# A two-helix minibinder against translation initiation factor IF-3

The starting design is a 64-residue minibinder that lays two helices against translation initiation factor IF-3 from the Patescibacteria group. All structures and binding effects described here are predicted by computation, not measured.

Target sequence: MAKTEQIRINHFIKAREVRVVGAEGENLGTMDSRDALKIAQEAELDLIEISPNANPPIVKIMDFGKFQYEQKKKAKIAKAKAHSTETKVVQIKVGTSEHDLGLKAKNISKWLKEGNRIKLDLFLSGRTKYMDINFLKERLNRILRLITEDYKVADEPKKSPKGLTMILEKK

Starting design: SSELRKVLKSLIEAIVILFRIFRKLKKEGEDPELAEELKELINELGSANDELEKIIKKEEEENQ

Modelled complex:
């Protein structure tokens, strides 16, 4: 079970000496935490312990509501960025038609534009498992000619138990 | 040294006053160039505060 570290604010800050920064990155220096709290109170703001493990701990003078909003906004951006680096799996077969390759390439182009990684699998079954590796690489590469977004090959084609796999990323 | 600690306290008090003025100036939004200059001054004083604290701690360790 993951535990979220609780952020200490105001009177809950236990450190006696803290490094103080303002909401916009102002460096107020190192001081006794009681002095830092007085500064925050006089500005009608909160004293927020943002880096408890630093030596001395780092505190920020900012409205706590605004701080929480900005943390939520950062998490939303990080989630969107993490989602955009998600790996999408696209599978084709030796006999996949040009029409079906085109449809899959359109999806690949879309996902690459969104920042995703593409795991491109050539699924091999029956006697296709025994075909020449260079022929299989050419069959896998057919779809690459149909991709309309700029990309780079993160992993070159390599064999796996179920077929041939390569990885594409946005350039 | 008690004299250096007095200087440090005065420096902190100056930073407190300047930060309060900076906050009012930012809230009003009338003079962004002056607000930026004040922010730079606060940053310089905060750095001086950090250096003075280092000097005081080093002196106190040598006199133990």
């Amino acid at each position: 079970m993951a535990k979220t570290e609780q952020i200490r604010i105001n009177h809950f800050i236990k450190a006696r000496e803290v490094r103080v920064v303002g909401a916009e990155g102002e460096n107020l220096g190192t001081m006794d935490s009681r002095d830092a709290l007085k500064i925050a109170q006089e500005a009608e703001l909160d004293l927020i312990e943002i880096s408890p493990n630093a030596n001395p701990p780092i505190v920020k003078i900012m409205d706590f509501g605004k701080f929480q909003y900005e943390q939520k906004k950062k998490a939303k951006i990080a989630k969107a960025k993490a989602h955009s680096t998600e790996t999408k799996v696209v599978q084709i077969k030796v006999g996949t038609s040009e029409h079906d390759l085109g449809l899959k390439a359109k999806n690949i182009s879309k996902w690459l534009k969104e920042g995703n990684r593409i795991k491109l699998d050539l699924f091999l079954s029956g006697r296709t498992k025994y075909m020449d590796i260079n022929f299989l690489k050419e069959r896998l590469n057919r779809i690459l000619r149909l991709i309309t977004e700029d990309y780079k090959v993160a992993d070159e084609p390599k064999k796996s138990p179920k077929g041939l796999t390569m990885i594409l990323e946005k350039k | 040294s008690s004299e250096l600690r007095k200087v440090l306290k005065s420096l902190i008090e100056a930073i407190v006053i300047l930060f309060r003025i900076f906050r009012k100036l930012k809230k009003e939004g009338e003079d962004p160039e002056l607000a930026e200059e004040l922010k730079e001054l606060i940053n310089e004083l905060g750095s001086a505060n950090d250096e003075l604290e280092k000097i005081i701690k080093k002196e106190e360790e040598e006199n133990q």

On binder helix 1, I12, I15, V16 and F19 cover a hydrophobic patch formed by target L28, M31, I39 and I61, while R20 and K26 form salt bridges with target E42 and E24. Helix 2 follows the target from E24 to T30, hydrogen bonding to its backbone through binder K39, N43, N49 and D50. Further along, binder E53 and K57 both lie near target E17.

Each candidate is made from and compared with the baseline, the best design so far.

## The helix faces around target L28

The first candidate combines V16I, G46L and K57Y and is expected to hurt binding severely. It has no reliable bound position. Binder G46 lies just against target N27, L28 and G29, so leucine may not fit there, and tyrosine cannot keep the salt bridge from binder K57 to target E17. The individual effects are not separated.

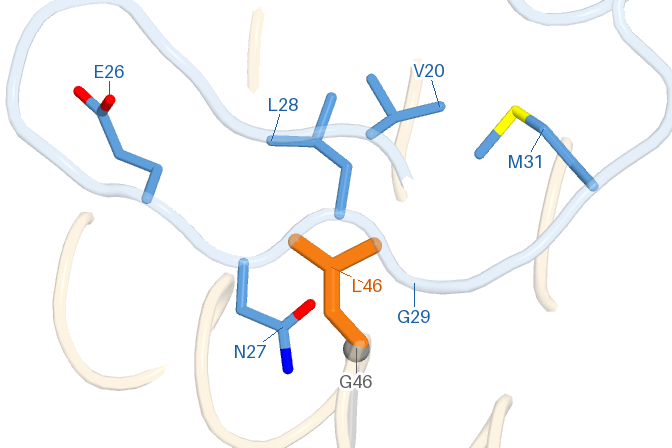
G46L is overlaid on the earlier pose near target N27, L28 and G29, with the old residue gray, the new side chain orange and target residues blue. Here and below, any dashes link polar atoms that lie close in one sampled model; some don't hold up in repeat predictions, and the text doesn't count them.

I42Y, S47V and K57Y together are also expected to hurt badly, leaving the binder's placement uncertain. In the baseline, binder I42 rests on target L28 and binder S47 only grazes target N27. A bulkier ring at position 42 could crowd the interface, and the charge at position 57 is again removed.

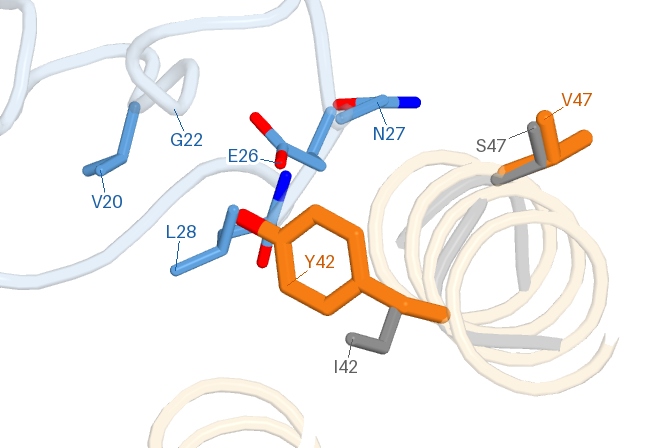
I42Y and S47V are overlaid on the earlier pose beside target E26, N27 and L28.

With F19S, K26N and K39A, the expected harm is large, and no dependable complex emerges. Serine removes the ring that covers target L28, I39 and I61. The other substitutions remove the lysines that engage the side chain and backbone of target E24, so both packing and polar attraction probably suffer.

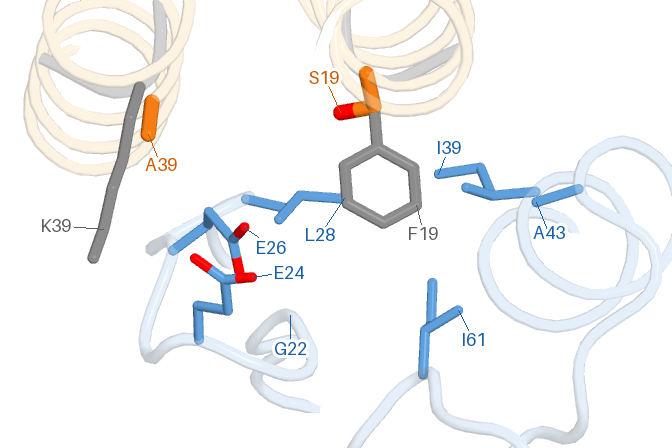
F19S and K39A are superimposed on the earlier pose among target E24, E26, L28, I39 and I61.

The combination of R20K, N43Y and K57P is expected to hurt. The original residues contact target E42, the N27 backbone and E17, respectively, but the new arrangement is too uncertain to describe. Proline, which lacks a backbone amide hydrogen, may also disturb the end of helix 2.

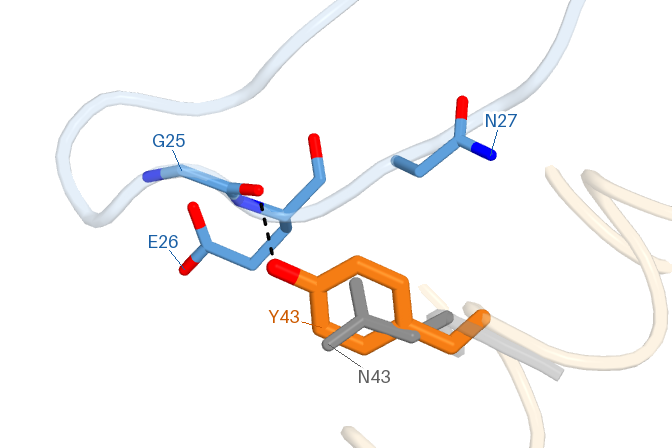
N43Y is shown beside target G25, E26 and N27.

## The strand at target T30 and the hydrophobic patch

E53L alone is expected to help greatly. The original glutamate sits close to target E17, placing like charges together, whereas leucine packs against target T30. The gain plausibly comes from exchanging repulsion for nonpolar contact. Binder R20 and R23 also gain packing against target E42 and A43. E53L is carried into the baseline.

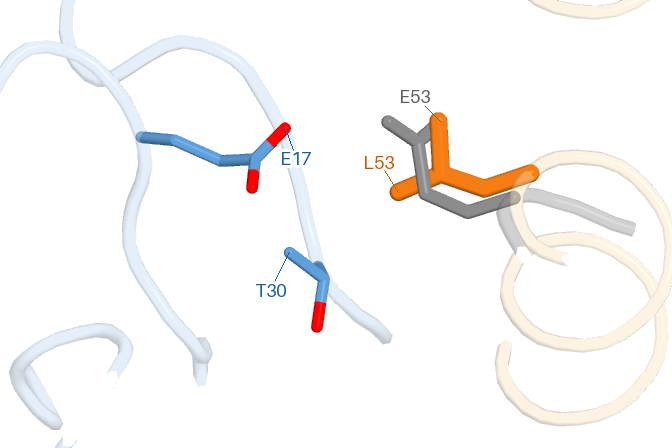
E53L is shown with target E17 and T30.

A candidate carrying F19Y, K26E and L53S is expected to hurt. Tyrosine keeps the ring's packing and adds a hydrogen bond to the backbone of target A23. However, K26E turns a salt bridge with target E24 into a like-charge pairing, serine hardly reaches target T30, and binder K39 loses its backbone hydrogen bond. These losses may outweigh anything the tyrosine offers.

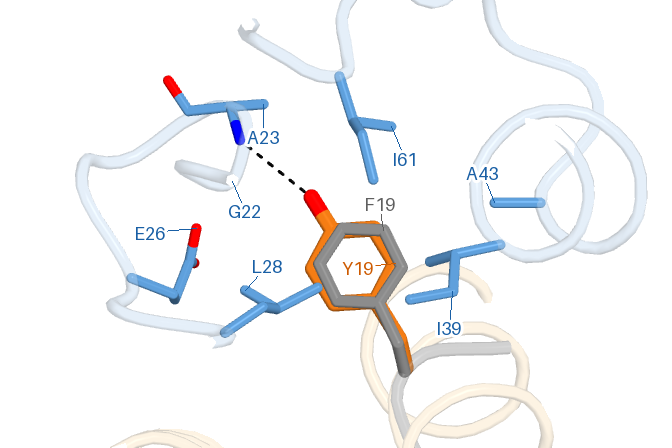
F19Y appears among target G22, A23, L28, I39, A43 and I61.

E30K is expected to make little difference and is not kept. This binder loop position has no lasting contact with the target as either glutamate or lysine, which probably explains why reversing its charge is tolerated.

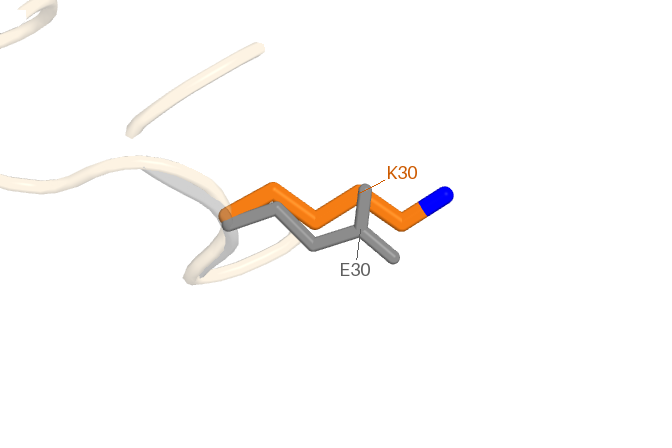
E30K is shown with no target residue close enough to draw.

On its own, F19L is expected to hurt severely. Phenylalanine spans target L28, I39, A43 and I61, while leucine only brushes target E26 and L28. Helix 1 also loses packing against target D35 and E42. Hydrophobic character alone appears insufficient here, and the patch seems to need the reach and broad face of the ring.

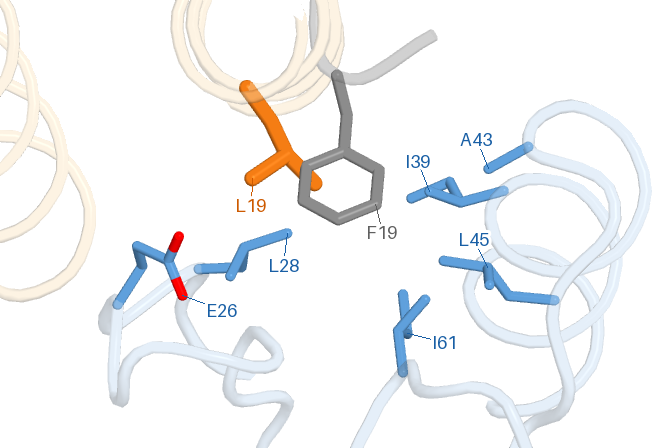
F19L is shown with target E26, L28, I39, A43 and I61.

## Helix 1 and the acidic rim

Together, V16A, F22Y and K27R are expected to help, and all three enter the baseline. Tyrosine retains packing against target E26 and adds hydrogen bonds to target E24 and E26, a natural role for a hydroxyl beside an acidic loop. Alanine keeps contact with target I39 but gives up valine's contacts with target K38 and E42. Position 27 shifts from grazing target E44 to grazing target A43. The new hydrogen bonds are a plausible source of the gain, although no substitution is isolated.

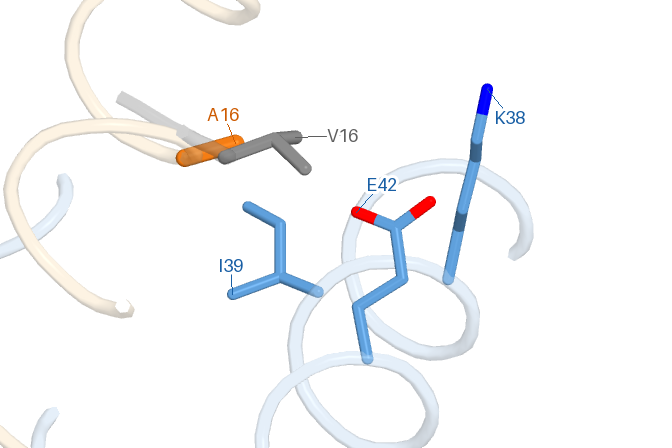
V16A is shown facing target K38, I39 and E42.

K9R leaves expected binding essentially unchanged. Arginine forms a salt bridge with target D35 where lysine has no persistent partner, but a charge pair at the edge of an interface may do little more than repay the cost of displacing water. The baseline keeps K9.

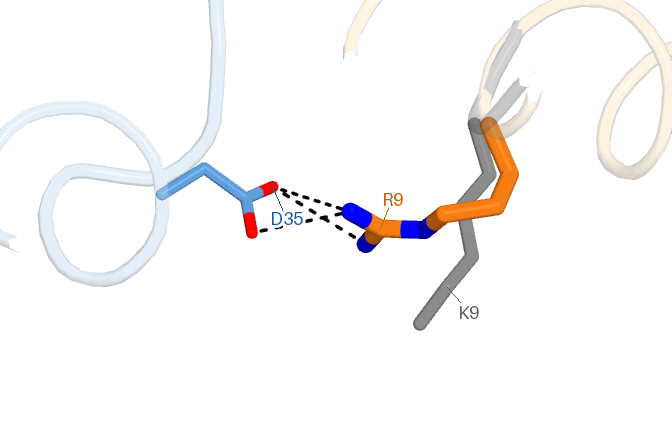
K9R is shown beside target D35.

I15T, Y22L and K57M are expected to hurt considerably. Threonine still contacts target L28, though with less nonpolar surface, and leucine still lies against target E26 but cannot make tyrosine's hydrogen bonds. Methionine gives up the salt bridge with target E17, and binder N49 loses its bond to the target T30 backbone. Polar losses on both helices probably contribute.

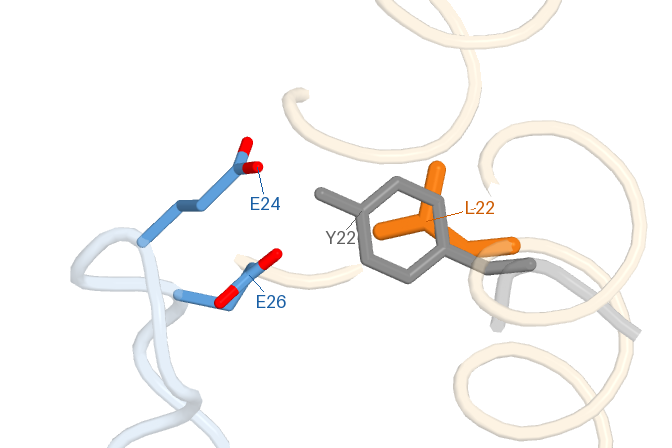
Y22L is shown next to target E24 and E26.

## The center of the interface and its flanks

For R23K, N43L and G46W, the expected damage is severe, and the binder cannot be placed with confidence. Baseline R23 rests on target L45, and binder N43 makes a hydrogen bond to the target N27 backbone that a leucine side chain cannot replace. Tryptophan at position 46 may also hold helix 2 away from the target strand.

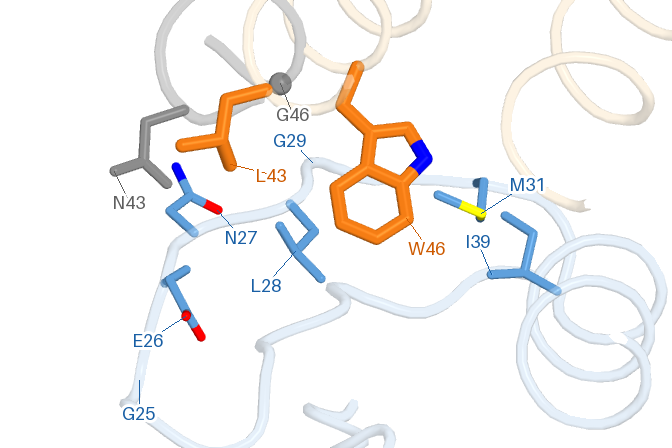
G46W and N43L are overlaid on the earlier pose near target N27, L28, G29 and M31.

Combining A16W, I42P and N49Q is expected to hurt greatly, again without a trustworthy bound structure. Tryptophan may be too large for alanine's place against target I39. Proline replaces the isoleucine that meets target L28 and could kink helix 2, while the longer glutamine may miss asparagine's bond to the target T30 backbone.

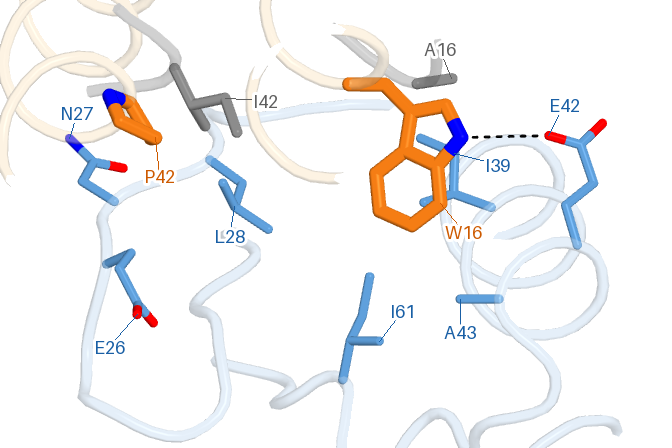
A16W and I42P are superimposed on the earlier pose near target L28, I39 and E42.

R20L, R23I and K39Y are expected to neither help nor hurt overall, and they are not retained. Leucine gives up the salt bridge with target E42 but packs against target E42 and A43, and isoleucine makes only glancing contact with target L45. Tyrosine stays against target E26 without lysine's bond to the target E24 backbone. Binder R27 gains a hydrogen bond to the target A43 backbone, so gains and losses may cancel.

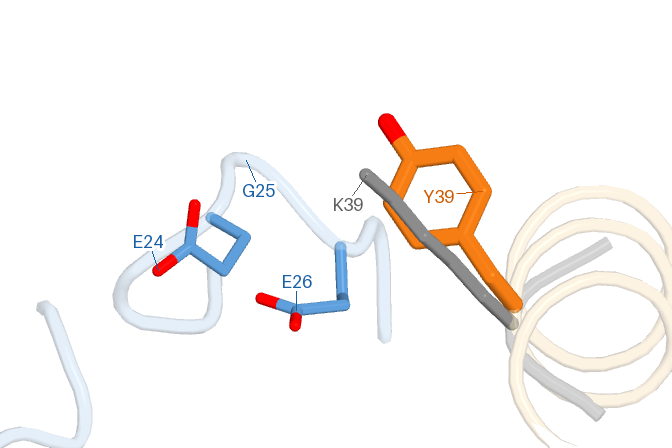
K39Y is shown alongside target E24, G25 and E26.

The single substitution F19N is expected to hurt sharply. Of the ring's partners, asparagine keeps only target L28, and packing against target D35 and G29 is lost elsewhere. As with leucine, the smaller side chain seems unable to cover the patch, and its polar amide is a poor match for that surface.

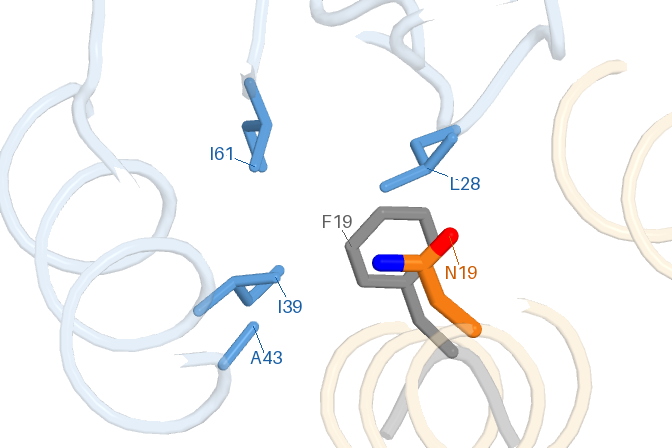
F19N appears among target L28, I39, A43 and I61.

No appreciable change is expected from K26R. Both lysine and arginine form the salt bridge with target E24, suggesting that either positive side chain serves. The baseline keeps lysine.

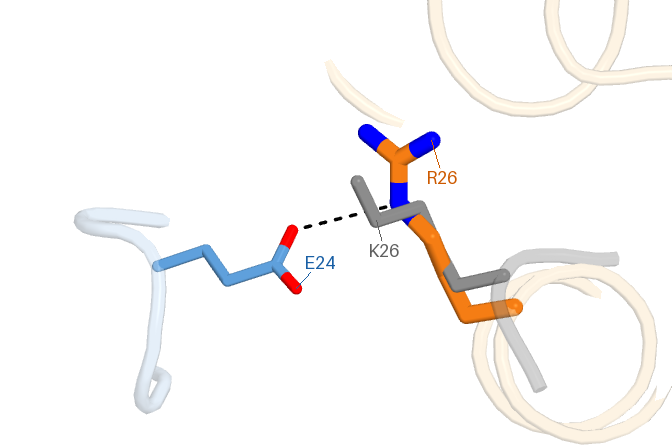
K26R is shown with target E24.

F19M, K39R and G46N together are expected to hurt badly and yield no well-defined complex. Flexible methionine replaces the ring on the hydrophobic patch, arginine alters the side chain that meets target E24 and E26, and asparagine adds bulk beside target N27 through G29. The other variants make positions 19 and 46 the likelier causes.

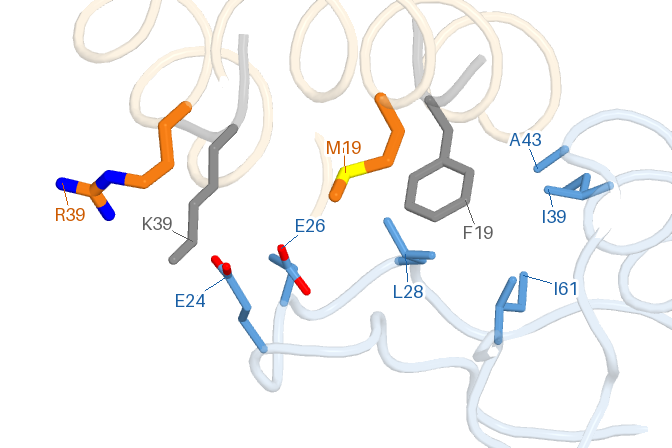
F19M and K39R are overlaid on the earlier pose among target E24, E26, L28, I39 and I61.

A large loss is likewise expected from I15R, K39R and G46L, whose binding mode remains unresolved. I15R puts a charge where isoleucine meets the nonpolar target L28, and K39R may disturb the bond to the target E24 backbone. Leucine again occupies the apparently tight space at binder position 46.

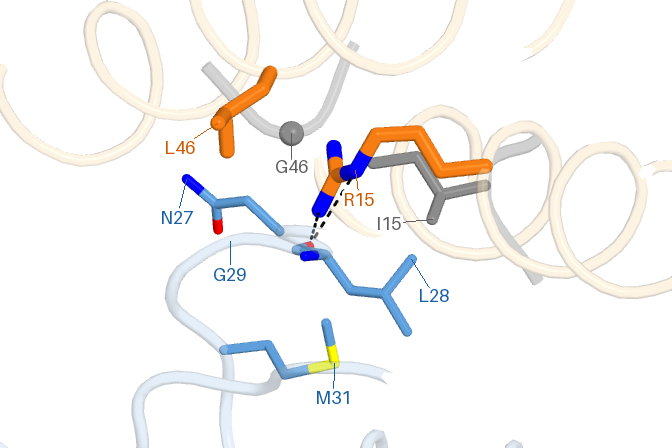
G46L and I15R are superimposed on the earlier pose beside target N27, L28, G29 and M31.

K9R, R23A and K54R are expected to help, and the candidate becomes the baseline. Binder R9 pairs with target D35, while position 54 has no regular target contact before or after. Alanine gives up arginine's packing against target L45 and only skims target A43, but binder F19 now reaches that leucine. Binder R27 gains a hydrogen bond to the target A43 backbone, and binder K39 exchanges its backbone bond to target E24 for a salt bridge. Because K9R alone is neutral, the smaller residue at position 23 may be letting its neighbors settle, though R23A is not tested separately.

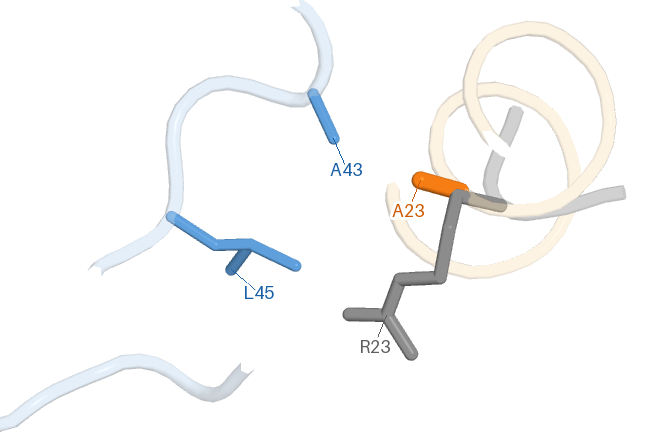
R23A is shown near target A43 and L45.

## The complete interface

This last baseline is the best design overall, with predicted binding far better than that of the start and a confidently modelled interface. It carries K9R, V16A, F22Y, R23A, K27R, E53L and K54R.

Final design: SSELRKVLRSLIEAIAILFRIYAKLKREGEDPELAEELKELINELGSANDELLRIIKKEEEENQ

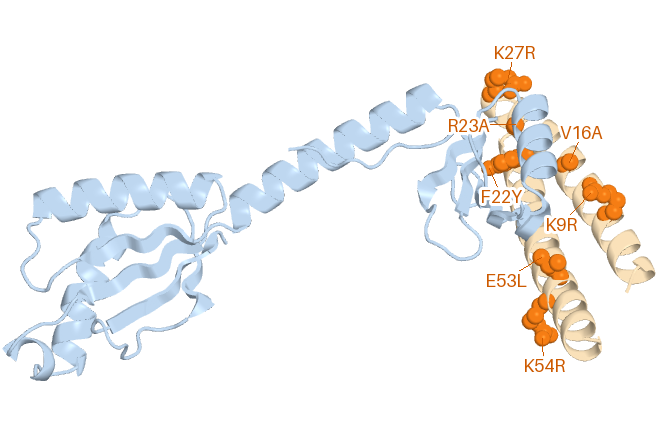
The final complex is shown with the target pale blue, the binder pale orange and the side chains that differ from the start as orange spheres.

The predictions favor a hydrophobic center built on binder F19, whose ring covers target L28, I39, A43, L45 and I61. Nonpolar I12, I15, A16 and I42 support it on the binder. At position 53, leucine against target T30 is strongly preferred to glutamate near target E17, and this is the only gain traced to a single substitution.

Around that center, the favored design meets an acidic rim with a hydrogen-bonding tyrosine at position 22 and positive side chains at 9, 20, 26, 39 and 57. Binder N43, N49 and D50 supply polar groups to the target backbone. Not every charge is decisive: K9R alone changes little, and R20 and K39 are replaced in one combination at no net predicted cost. Position 23 can be small.

The predictions argue most directly against shrinking F19 or placing an acid at position 53. They also disfavor replacing G46 or K57, introducing proline into helix 2, and putting an acid at position 26 or a polar residue at 15, although that evidence comes only from combined substitutions.